# Fitting an antibody to a charged face of an AsnC/Lrp domain

A surface crowded with lysine, glutamate and aspartate poses a chemical problem: water already solvates these groups well, so a binder must repay the cost of covering them. The target here, an AsnC/Lrp ligand binding domain-containing transcription regulator from unclassified Theionarchaea, presents such a surface, with a phenylalanine and a proline among the charges.

Target sequence: MGFVAKCFENVHEILGIKIEPGAEEPIKKELKKFPEVAAVYVSLGEYDIIALLTIEDSRELADFVSEKVRTLKGVKDTTTTLIRK

Starting antibody Fv: VH: QVQLVQSGAEVKKPGASVKVSCKASGYNFTKYVIHWVRQAPGQGLEWMGWIFPDSGRTNYTQMFQGRVTMTRDTSISTAYMEVSRLRSDDTAVYYCARDRSYKSPSYGLGVWGKGTTVTVSS VL: QSALTQPPSASGSPGQSVTISCTGTSSDVDDLDSISWYQQHPGKAPKLMIYEVSKRPSGVPDRFSGSKSGNTASLTVSGLQAEDEADYYCSSALDGGRYVFGGGTKLTVL

Structure prediction before any mutation:
Amino acid sequence: MGFVAKCFENVHEILGIKIEPGAEEPIKKELKKFPEVAAVYVSLGEYDIIALLTIEDSRELADFVSEKVRTLKGVKDTTTTLIRK
Amino acid sequence: QVQLVQSGAEVKKPGASVKVSCKASGYNFTKYVIHWVRQAPGQGLEWMGWIFPDSGRTNYTQMFQGRVTMTRDTSISTAYMEVSRLRSDDTAVYYCARDRSYKSPSYGLGVWGKGTTVTVSS
Amino acid sequence: QSALTQPPSASGSPGQSVTISCTGTSSDVDDLDSISWYQQHPGKAPKLMIYEVSKRPSGVPDRFSGSKSGNTASLTVSGLQAEDEADYYCSSALDGGRYVFGGGTKLTVL
């Protein structure tokens, strides 16, 4: 299995983030430091940033998105996709 | 007033376990990660891991994986850190600490307990 | 070895300024935007003096200042006083809510 496979077994959500132009790197840097966040990618397509989240509880998820992500300067919108287990 | 109050000093033999408590007051315990940091005599600060009290999720430094267990009891706003299979080089002061803010990524440990001295000797 | 390197000691006379460096030695700490500084007197818990490179928590005197340039962060203590004699640690936030500490610098006031 290895270290990399073990890191992603705790992922429960994919968070798609739309941002203001030019905010990619500042937002990626902030997101990577949250304990709720396993990985962050600057993406091409529908979303500008994809974050992998490790949150099991739905109330904790709602609070994280509303209080910590949507409040970051340059974040325009978020879409949460739950990973079926 | 925000405080972290830690349990008293412990003396243990090699092979034993120790469990240190950290009681929080003056803030919403479930909103902030609790970090554990240790300091061997005459040495620097060493980050051990964190626990998020809301969910109980933890993250341990690789060196302590398999020997450290962090837990909490939200009904009494208390975090716990247990080190098993103690060795003499686990002798240290063990601190609990809280991030200065829960809305920002981890940018500094703003609140510290006074530390718990754990001595491991035969 | 820590990903943050500090000199083991620094010194200055009362009233002077001293700067303590903290150099990132790995890719995990190469931007230093999350550097914090802690003061620790013997037998006491660390105290947060600087966060986010240059910000002071309430109650920290303005003679403590922080900056960065390249992969090196600096803590400057101006107007040195005897009470500033302590150990000083830099620290950086890492991914996943983790922290790393520098090895510490013993500041002596001569």
């Amino acid at each position: 299995m290895g270290f990399v496979a073990k890191c992603f077994e705790n992922v429960h959500e994919i968070l798609g983030i739309k941002i203001e132009p030019g905010a990619e790197e500042p937002i990626k840097k902030e997101l990577k430091k949250f304990p709720e966040v396993a990985a962050v990618y600057v993406s091409l397509g529908e979303y500008d940033i994809i974050a992998l989240l490790t949150i099991e509880d739905s109330r904790e998820l709602a609070d994280f998105v509303s209080e910590k992500v949507r409040t970051l300067k340059g974040v325009k919108d978020t879409t949460t996709t739950l990973i079926r287990k | 007033q925000v405080q972290l109050v830690q349990s008293g000093a412990e003396v243990k033999k090699p092979g034993a376990s120790v469990k240190v408590s950290c009681k929080a007051s003056g803030y919403n315990f479930t909103k902030y990660v609790i970090h554990w940091v240790r300091q061997a005599p005459g040495q620097g600060l060493e980050w051990m891991g964190w626990i998020f009290p809301d969910s109980g999720r933890t993250n341990y430094t690789q060196m302590f994986q398999g020997r450290v267990t962090m837990t909490r009891d939200t009904s009494i706003s208390t975090a716990y850190m247990e080190v098993s299979r103690l060795r003499s080089d686990d002798t240290a002061v063990y601190y609990c600490a809280r991030d200065r803010s829960y809305k920002s990524p981890s940018y500094g440990l703003g609140v510290w307990g006074k530390g718990t001295t754990v001595t491991v000797s035969s | 070895q820590s990903a943050l390197t500090q000199p083991p000691s620094a010194s200055g006379s009362p009233g002077q300024s001293v700067t303590i460096s903290c150099t990132g030695t790995s890719s995990d700490v190469d931007d230093l935007d999350s550097i914090s500084w802690y003061q620790q007197h013997p037998g006491k818990a660390p105290k947060l003096m600087i966060y986010e490179v240059s910000k002071r928590p309430s109650g920290v005197p303005d003679r403590f200042s922080g900056s960065k340039s390249g992969n090196t962060a600096s803590l400057t203590v101006s107007g040195l006083q005897a009470e500033d004699e302590a150990d000083y640690y830099c620290s950086s936030a890492l991914d996943g809510g983790r922290y790393v500490f520098g090895g510490g610098t013993k500041l002596t006031v001569l």

Binder residues are marked HC (heavy chain) or LC (light chain), unmarked residues are the target's, and numbering is sequential along each chain. All structures and binding effects are model predictions, so experiments might show something different.

Initially, HC V33 and HC W50 rest against P35, LC CDR-L3 hydrogen-bonds to the backbone of K32 and K33, and both chains form salt bridges. Each variant is built on and compared with the running best, at first the starting design.

## Around target K33

Problem: Would you keep the LC S34D/A93Y variant or drop it?

Solution: Drop it; predicted binding suffers greatly. Both original residues only graze K33, and the variant cannot be placed reliably. An added acid or a bulky ring may fit poorly here, but there are no contacts to confirm this.

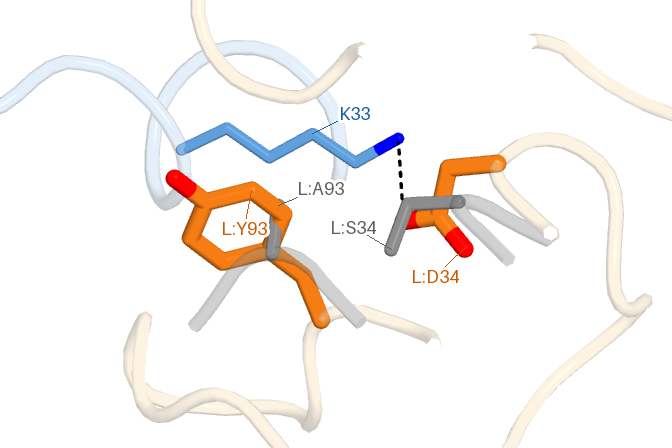
LC S34D/A93Y beside K33, with old side chains gray, new ones orange and target residues blue. In every panel, a dashed line is a polar contact in that particular model; a bond that most other predictions lack is treated as absent in the text.

Problem: Suppose HC P105W/LC G97T were introduced. What would happen to binding?

Solution: It would probably weaken sharply. HC P105 lies against E30, K33 and F34, while LC G97 bonds backbone to backbone with K33. The variant has no dependable binding mode; either larger residue might obstruct this close approach.

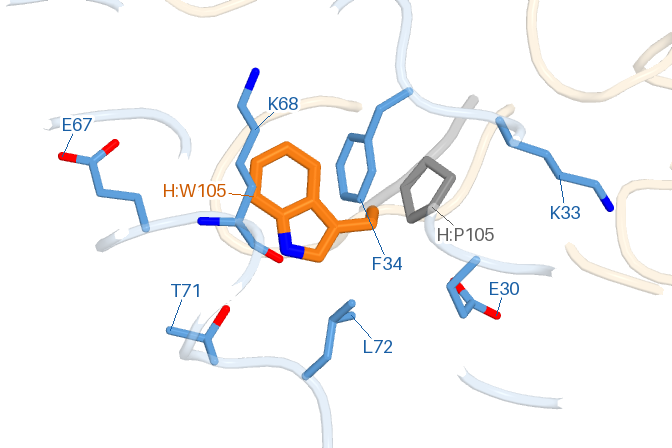
HC P105W laid onto the earlier pose, near E30, K33, F34, E67 and K68.

## The heavy-chain loops

Problem: What is the binding outcome of HC F52N/Y107R?

Solution: No meaningful shift is predicted, so the starting design stays. HC N52 skims E36 as phenylalanine did, and HC R107 forms a salt bridge with E30 where tyrosine had no steady partner. Packing grows elsewhere, though HC P105 leaves K33. The new ion pair may barely repay its desolvation.

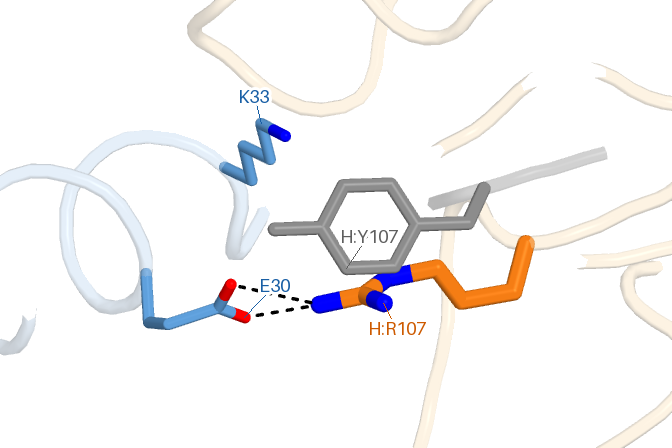
HC Y107R with E30 and K33.

Problem: If the binder carried HC V33Y/D54R, would binding get stronger?

Solution: Yes, it is predicted to, and this becomes the running best. In CDR-H1, HC Y33 keeps valine's contact with P35 and adds packing and a hydrogen bond to E36. In CDR-H2, HC R54 replaces an acid uncomfortably near E60, touches R59 and E60, and pairs with D57 and D63. Both mutations plausibly help, although R59 shares arginine's charge and HC K31 loses its bridge to D63.

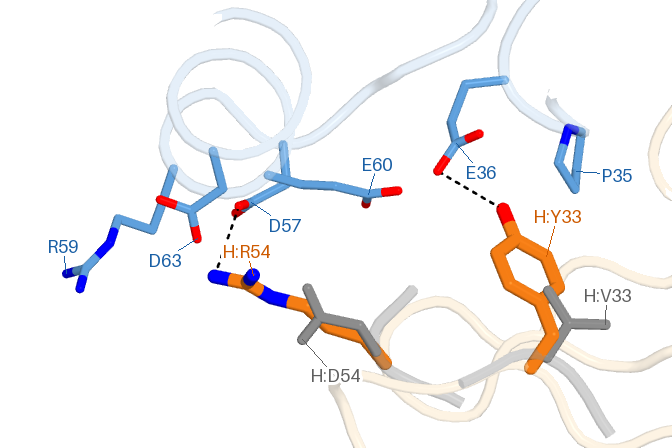
HC V33Y/D54R with P35, E36, D57, R59, E60 and D63.

Problem: Is HC F52S/D99P expected to keep, gain or lose binding?

Solution: It is likely to gain a great deal, and becomes the running best. HC F52 had settled against E60, which serine hardly reaches, and HC R57 now hydrogen-bonds to the side chain and backbone of T54. HC position 99 has no steady target contact either way. Serine may make room and proline may stiffen CDR-H3, but their contributions cannot be separated.

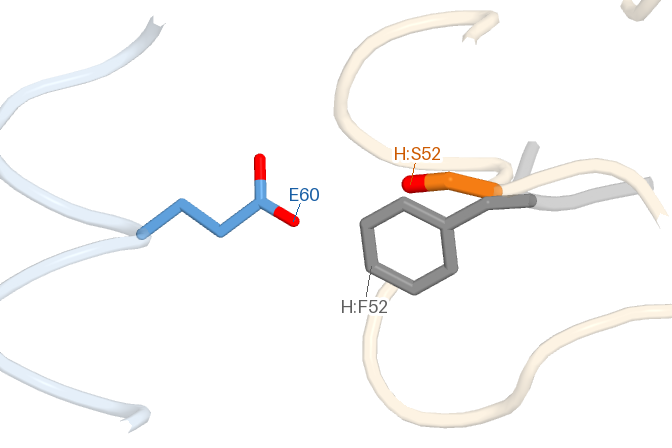
HC F52S with E60.

## The light chain and its heavy-chain neighbours

Problem: Would you keep or drop LC S34T/A93S?

Solution: Either way; predicted binding hardly shifts, and the running best stays. Both positions formerly just brushed K33; now threonine leans on it and serine makes a backbone hydrogen bond to it. Losing the bond from HC R57 to the T54 backbone may offset this.

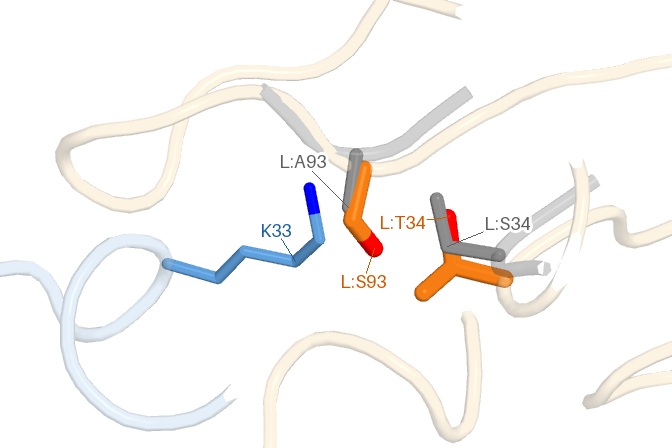
LC S34T/A93S with K33.

Problem: Suppose the binder acquired LC L94I/G97R. How would binding respond?

Solution: It would probably fall steeply. LC L94 scarcely meets K33, whereas LC G97 bonds to its backbone, and the variant finds no convincing placement. Glycine may permit a loop shape that other residues resist, though neither mutation is isolated.

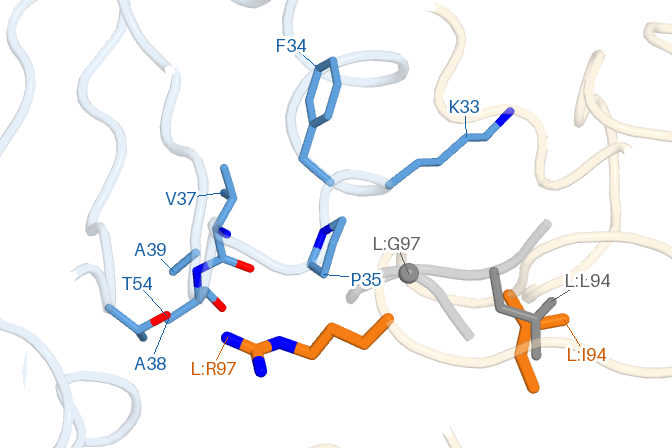
LC L94I/G97R laid onto the earlier pose, near K33, F34, P35, A38 and T54.

Problem: What does HC Y33A/LC G96K do to binding?

Solution: A reduction is predicted. Alanine gives up tyrosine's packing against P35 and E36 and its hydrogen bond. LC K96 preserves glycine's backbone bond to K32 and also reaches A38, so the missing ring seems the likelier cause.

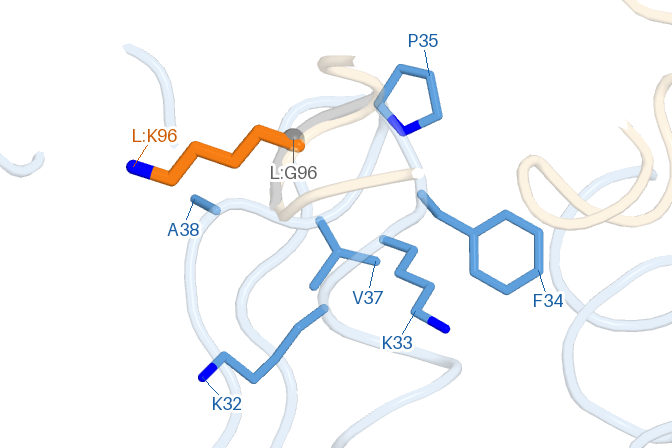
LC G96K with K32, K33, P35 and A38.

Problem: Would HC Y102M/LC A93L strengthen binding?

Solution: No, it is expected to weaken instead. HC Y102 rests on E67, while methionine only skirts E67 and K68. Leucine turns alanine's faint contact with K33 into packing and a backbone hydrogen bond, but HC R57 loses both bonds to T54. The heavy-chain losses apparently outweigh that gain.

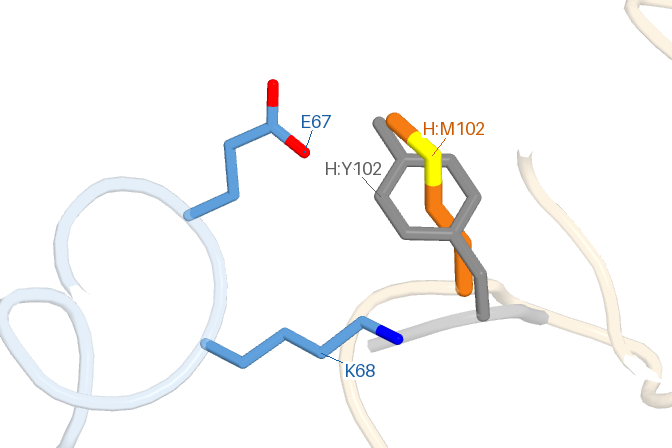
HC Y102M with E67 and K68.

## The charged helices and the loop between them

Problem: Should HC K31Y/S52Y keep, gain or lose binding?

Solution: It is likely to lose heavily. HC Y31 forfeits lysine's salt bridge with E67 and finds no lasting partner. HC Y52 presses on E60, which serine only grazed, while HC R57 loses its bonds to T54. Those were also absent with phenylalanine, suggesting that a ring here interferes.

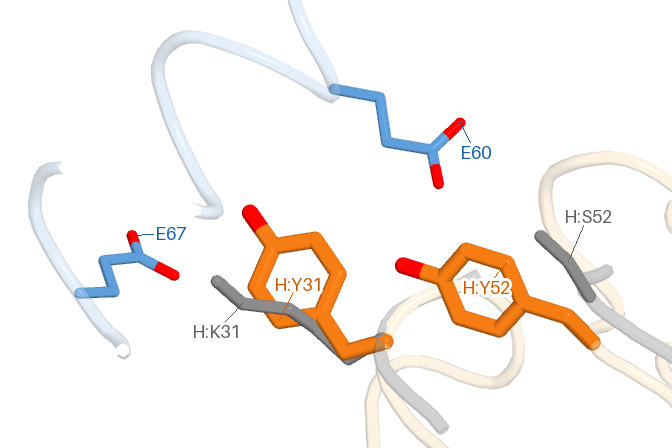
HC K31Y/S52Y with E60 and E67.

Problem: Is LC D31Q/D33Y a variant to keep or to drop?

Solution: Drop it; modelled binding suffers. Neutral glutamine loses aspartate's packing and salt bridge with K29. LC Y33, replacing a marginal contact, lies against K29 and K33 and bonds to the K29 backbone, yet this seemingly cannot replace the charge pair in CDR-L1.

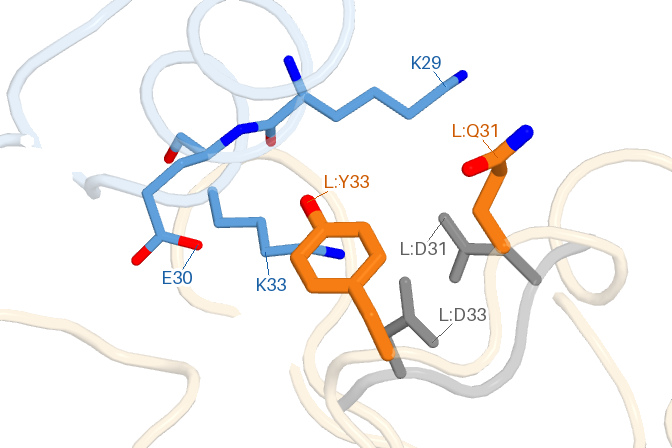
LC D31Q/D33Y with K29, E30 and K33.

Problem: Suppose HC P105W/LC G96E were introduced. What would binding do?

Solution: It would probably weaken greatly. Tryptophan keeps proline's contacts with K33 and F34, adding P35 and a bond to the K33 backbone. LC E96 retains the backbone bond to K32, while HC Y33 loses packing with E36. These contacts do not explain so large a fall; loop strain is one possibility.

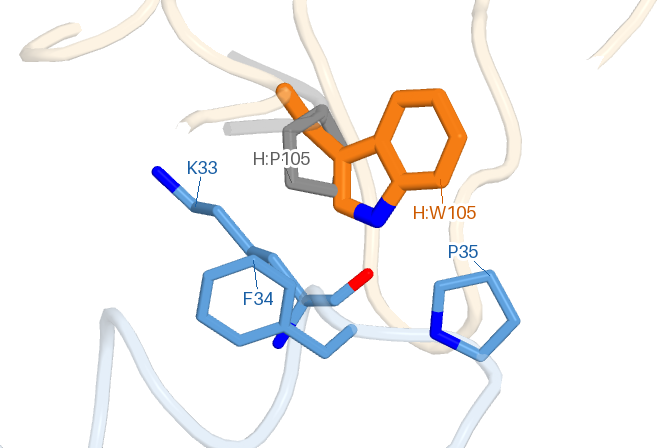
HC P105W with K33, F34 and P35.

Problem: What is the binding outcome of HC K31R/LC L94Y?

Solution: A predicted reduction. Arginine pairs with E67 as lysine did, and tyrosine, like leucine, hardly meets K33. HC R57 loses its bond to the T54 backbone, but that also happened harmlessly with LC S34T/A93S, so the cause is unclear.

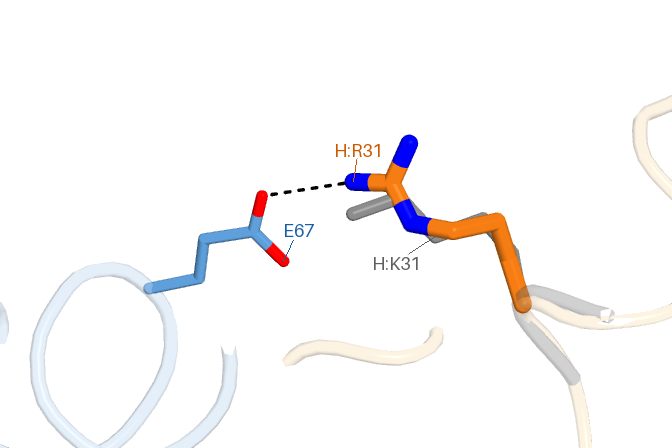
HC K31R with E67.

Problem: If the binder carried HC R54Y/K103S, would it bind more strongly?

Solution: No, computed binding stays about the same, and the running best stands. Tyrosine keeps the E60 packing and trades arginine's bridge to D63 for packing and a hydrogen bond with D57. HC position 103 remains peripheral. HC S106 gains a bond to E30 as HC R57 loses one to the T54 backbone.

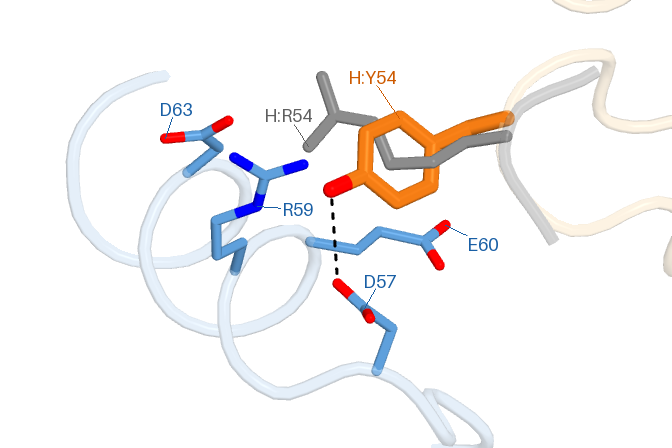
HC R54Y with D57, R59, E60 and D63.

Problem: Would you expect HC Y33K/LC G97S to keep, gain or lose binding?

Solution: It is likely to lose a great deal. The mutations remove the ring covering P35 and E36 and the glycine bonded to K33, and no trustworthy complex emerges. Every replacement of LC G97 has ended this way, though always alongside another mutation.

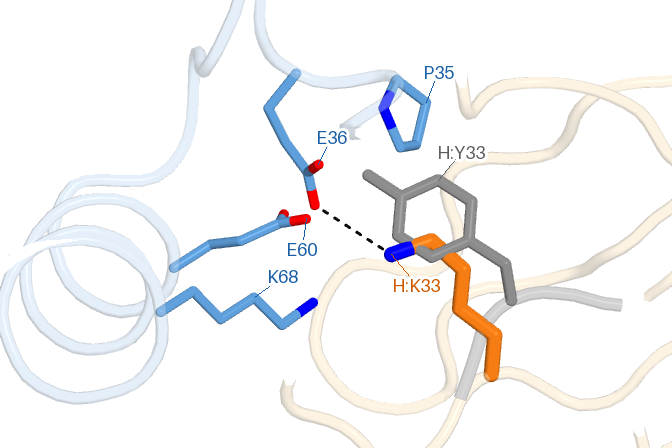
HC Y33K with P35, E36, E60 and K68.

Problem: Would you keep LC S34P/L94Y or drop it?

Solution: Drop it; binding is predicted to suffer. Proline fits against K33 more closely than serine did, while LC position 94 stays at its fringe. Despite new hydrogen bonds elsewhere, LC D31 loses its packing and salt bridge with K29, perhaps because proline reshapes CDR-L1.

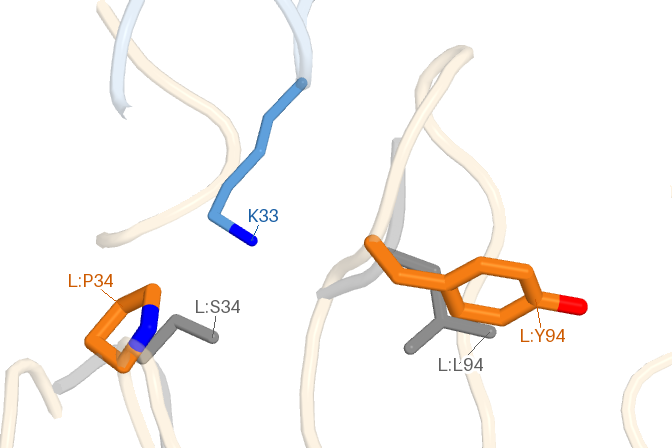
LC S34P/L94Y with K33.

## CDR-H2 and CDR-H3 opposite the target's acids

Problem: Suppose the binder took on HC R54Y/Y107E. What would happen to binding?

Solution: It would likely improve, making this the running best. HC Y54 again exchanges the D63 bridge for a hydrogen bond to D57 and rests on D57 and E60. HC position 107 has no steady contact before or after, but nearby HC P105 and HC S106 now engage E30. Since HC R54Y/K103S was neutral, the partner mutation appears to matter, possibly through the shape of CDR-H3.

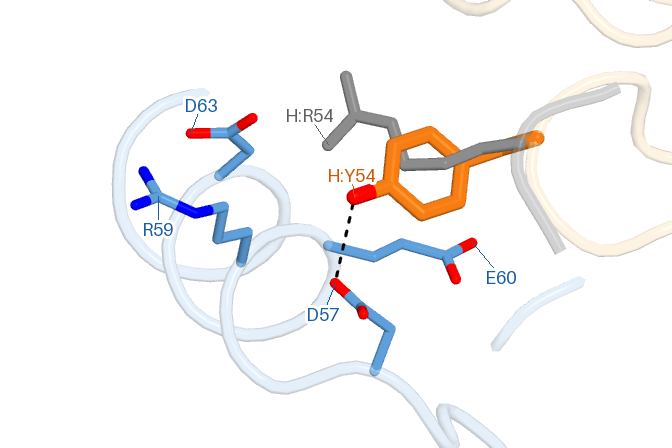
HC R54Y among D57, R59, E60 and D63.

Problem: What outcome follows from HC Y54K/S106R?

Solution: A reduction in predicted binding. Lysine keeps E60 but abandons D57 for a bridge to D63, and arginine converts serine's hydrogen bond with E30 into a salt bridge. HC S104 and HC P105 both let go of E30. The new ion pairs, even with gains at T54 and K33, seem worth less than the close fit they displace.

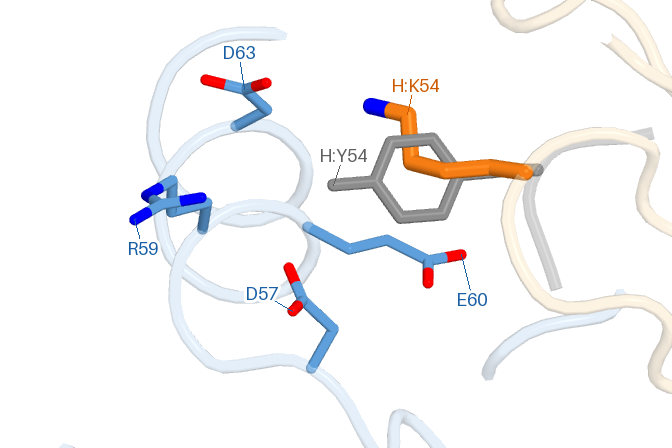
HC Y54K with D57, R59, E60 and D63.

## The whole interface

The overall best carries HC V33Y/F52S/D54Y/D99P/Y107E with an unchanged LC, and is predicted to bind far better than the starting design.

Final sequence: VH: QVQLVQSGAEVKKPGASVKVSCKASGYNFTKYYIHWVRQAPGQGLEWMGWISPYSGRTNYTQMFQGRVTMTRDTSISTAYMEVSRLRSDDTAVYYCARPRSYKSPSEGLGVWGKGTTVTVSS VL: QSALTQPPSASGSPGQSVTISCTGTSSDVDDLDSISWYQQHPGKAPKLMIYEVSKRPSGVPDRFSGSKSGNTASLTVSGLQAEDEADYYCSSALDGGRYVFGGGTKLTVL

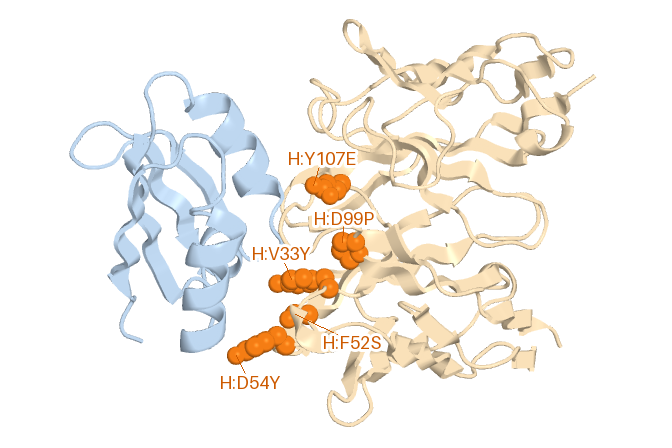
The final complex, with the target pale blue, the binder pale orange and side chains that differ from the start as orange spheres.

The predictions favor aromatic side chains over the target's loops and acids: HC Y33 and HC W50 on P35, with the tyrosine also bonding to E36, HC Y54 on D57 and E60, and HC Y102 on E67. Arginine is a plausible alternative at HC position 54. Around these, they favor complementary charges: HC K31 with E67, HC R57 with E60, LC D31 with K29 and LC D95 with K32.

Where the chains approach closely, they favor compact residues. HC S104 and HC S106 bond to E30, HC P105 fits against E30, K33 and F34, and LC G96 and LC G97 pair with the backbone of K32 and K33. HC S52 and HC P99 are favored as a pair despite little direct contact.

Because mutations came in pairs, advice on single positions remains an inference. Still, the predictions argue against replacing LC G97 or HC P105, putting a ring at HC position 52, removing the rings at HC positions 33 and 102, or neutralizing HC K31 or LC D31. They also give no reward for simply adding contacts around K33.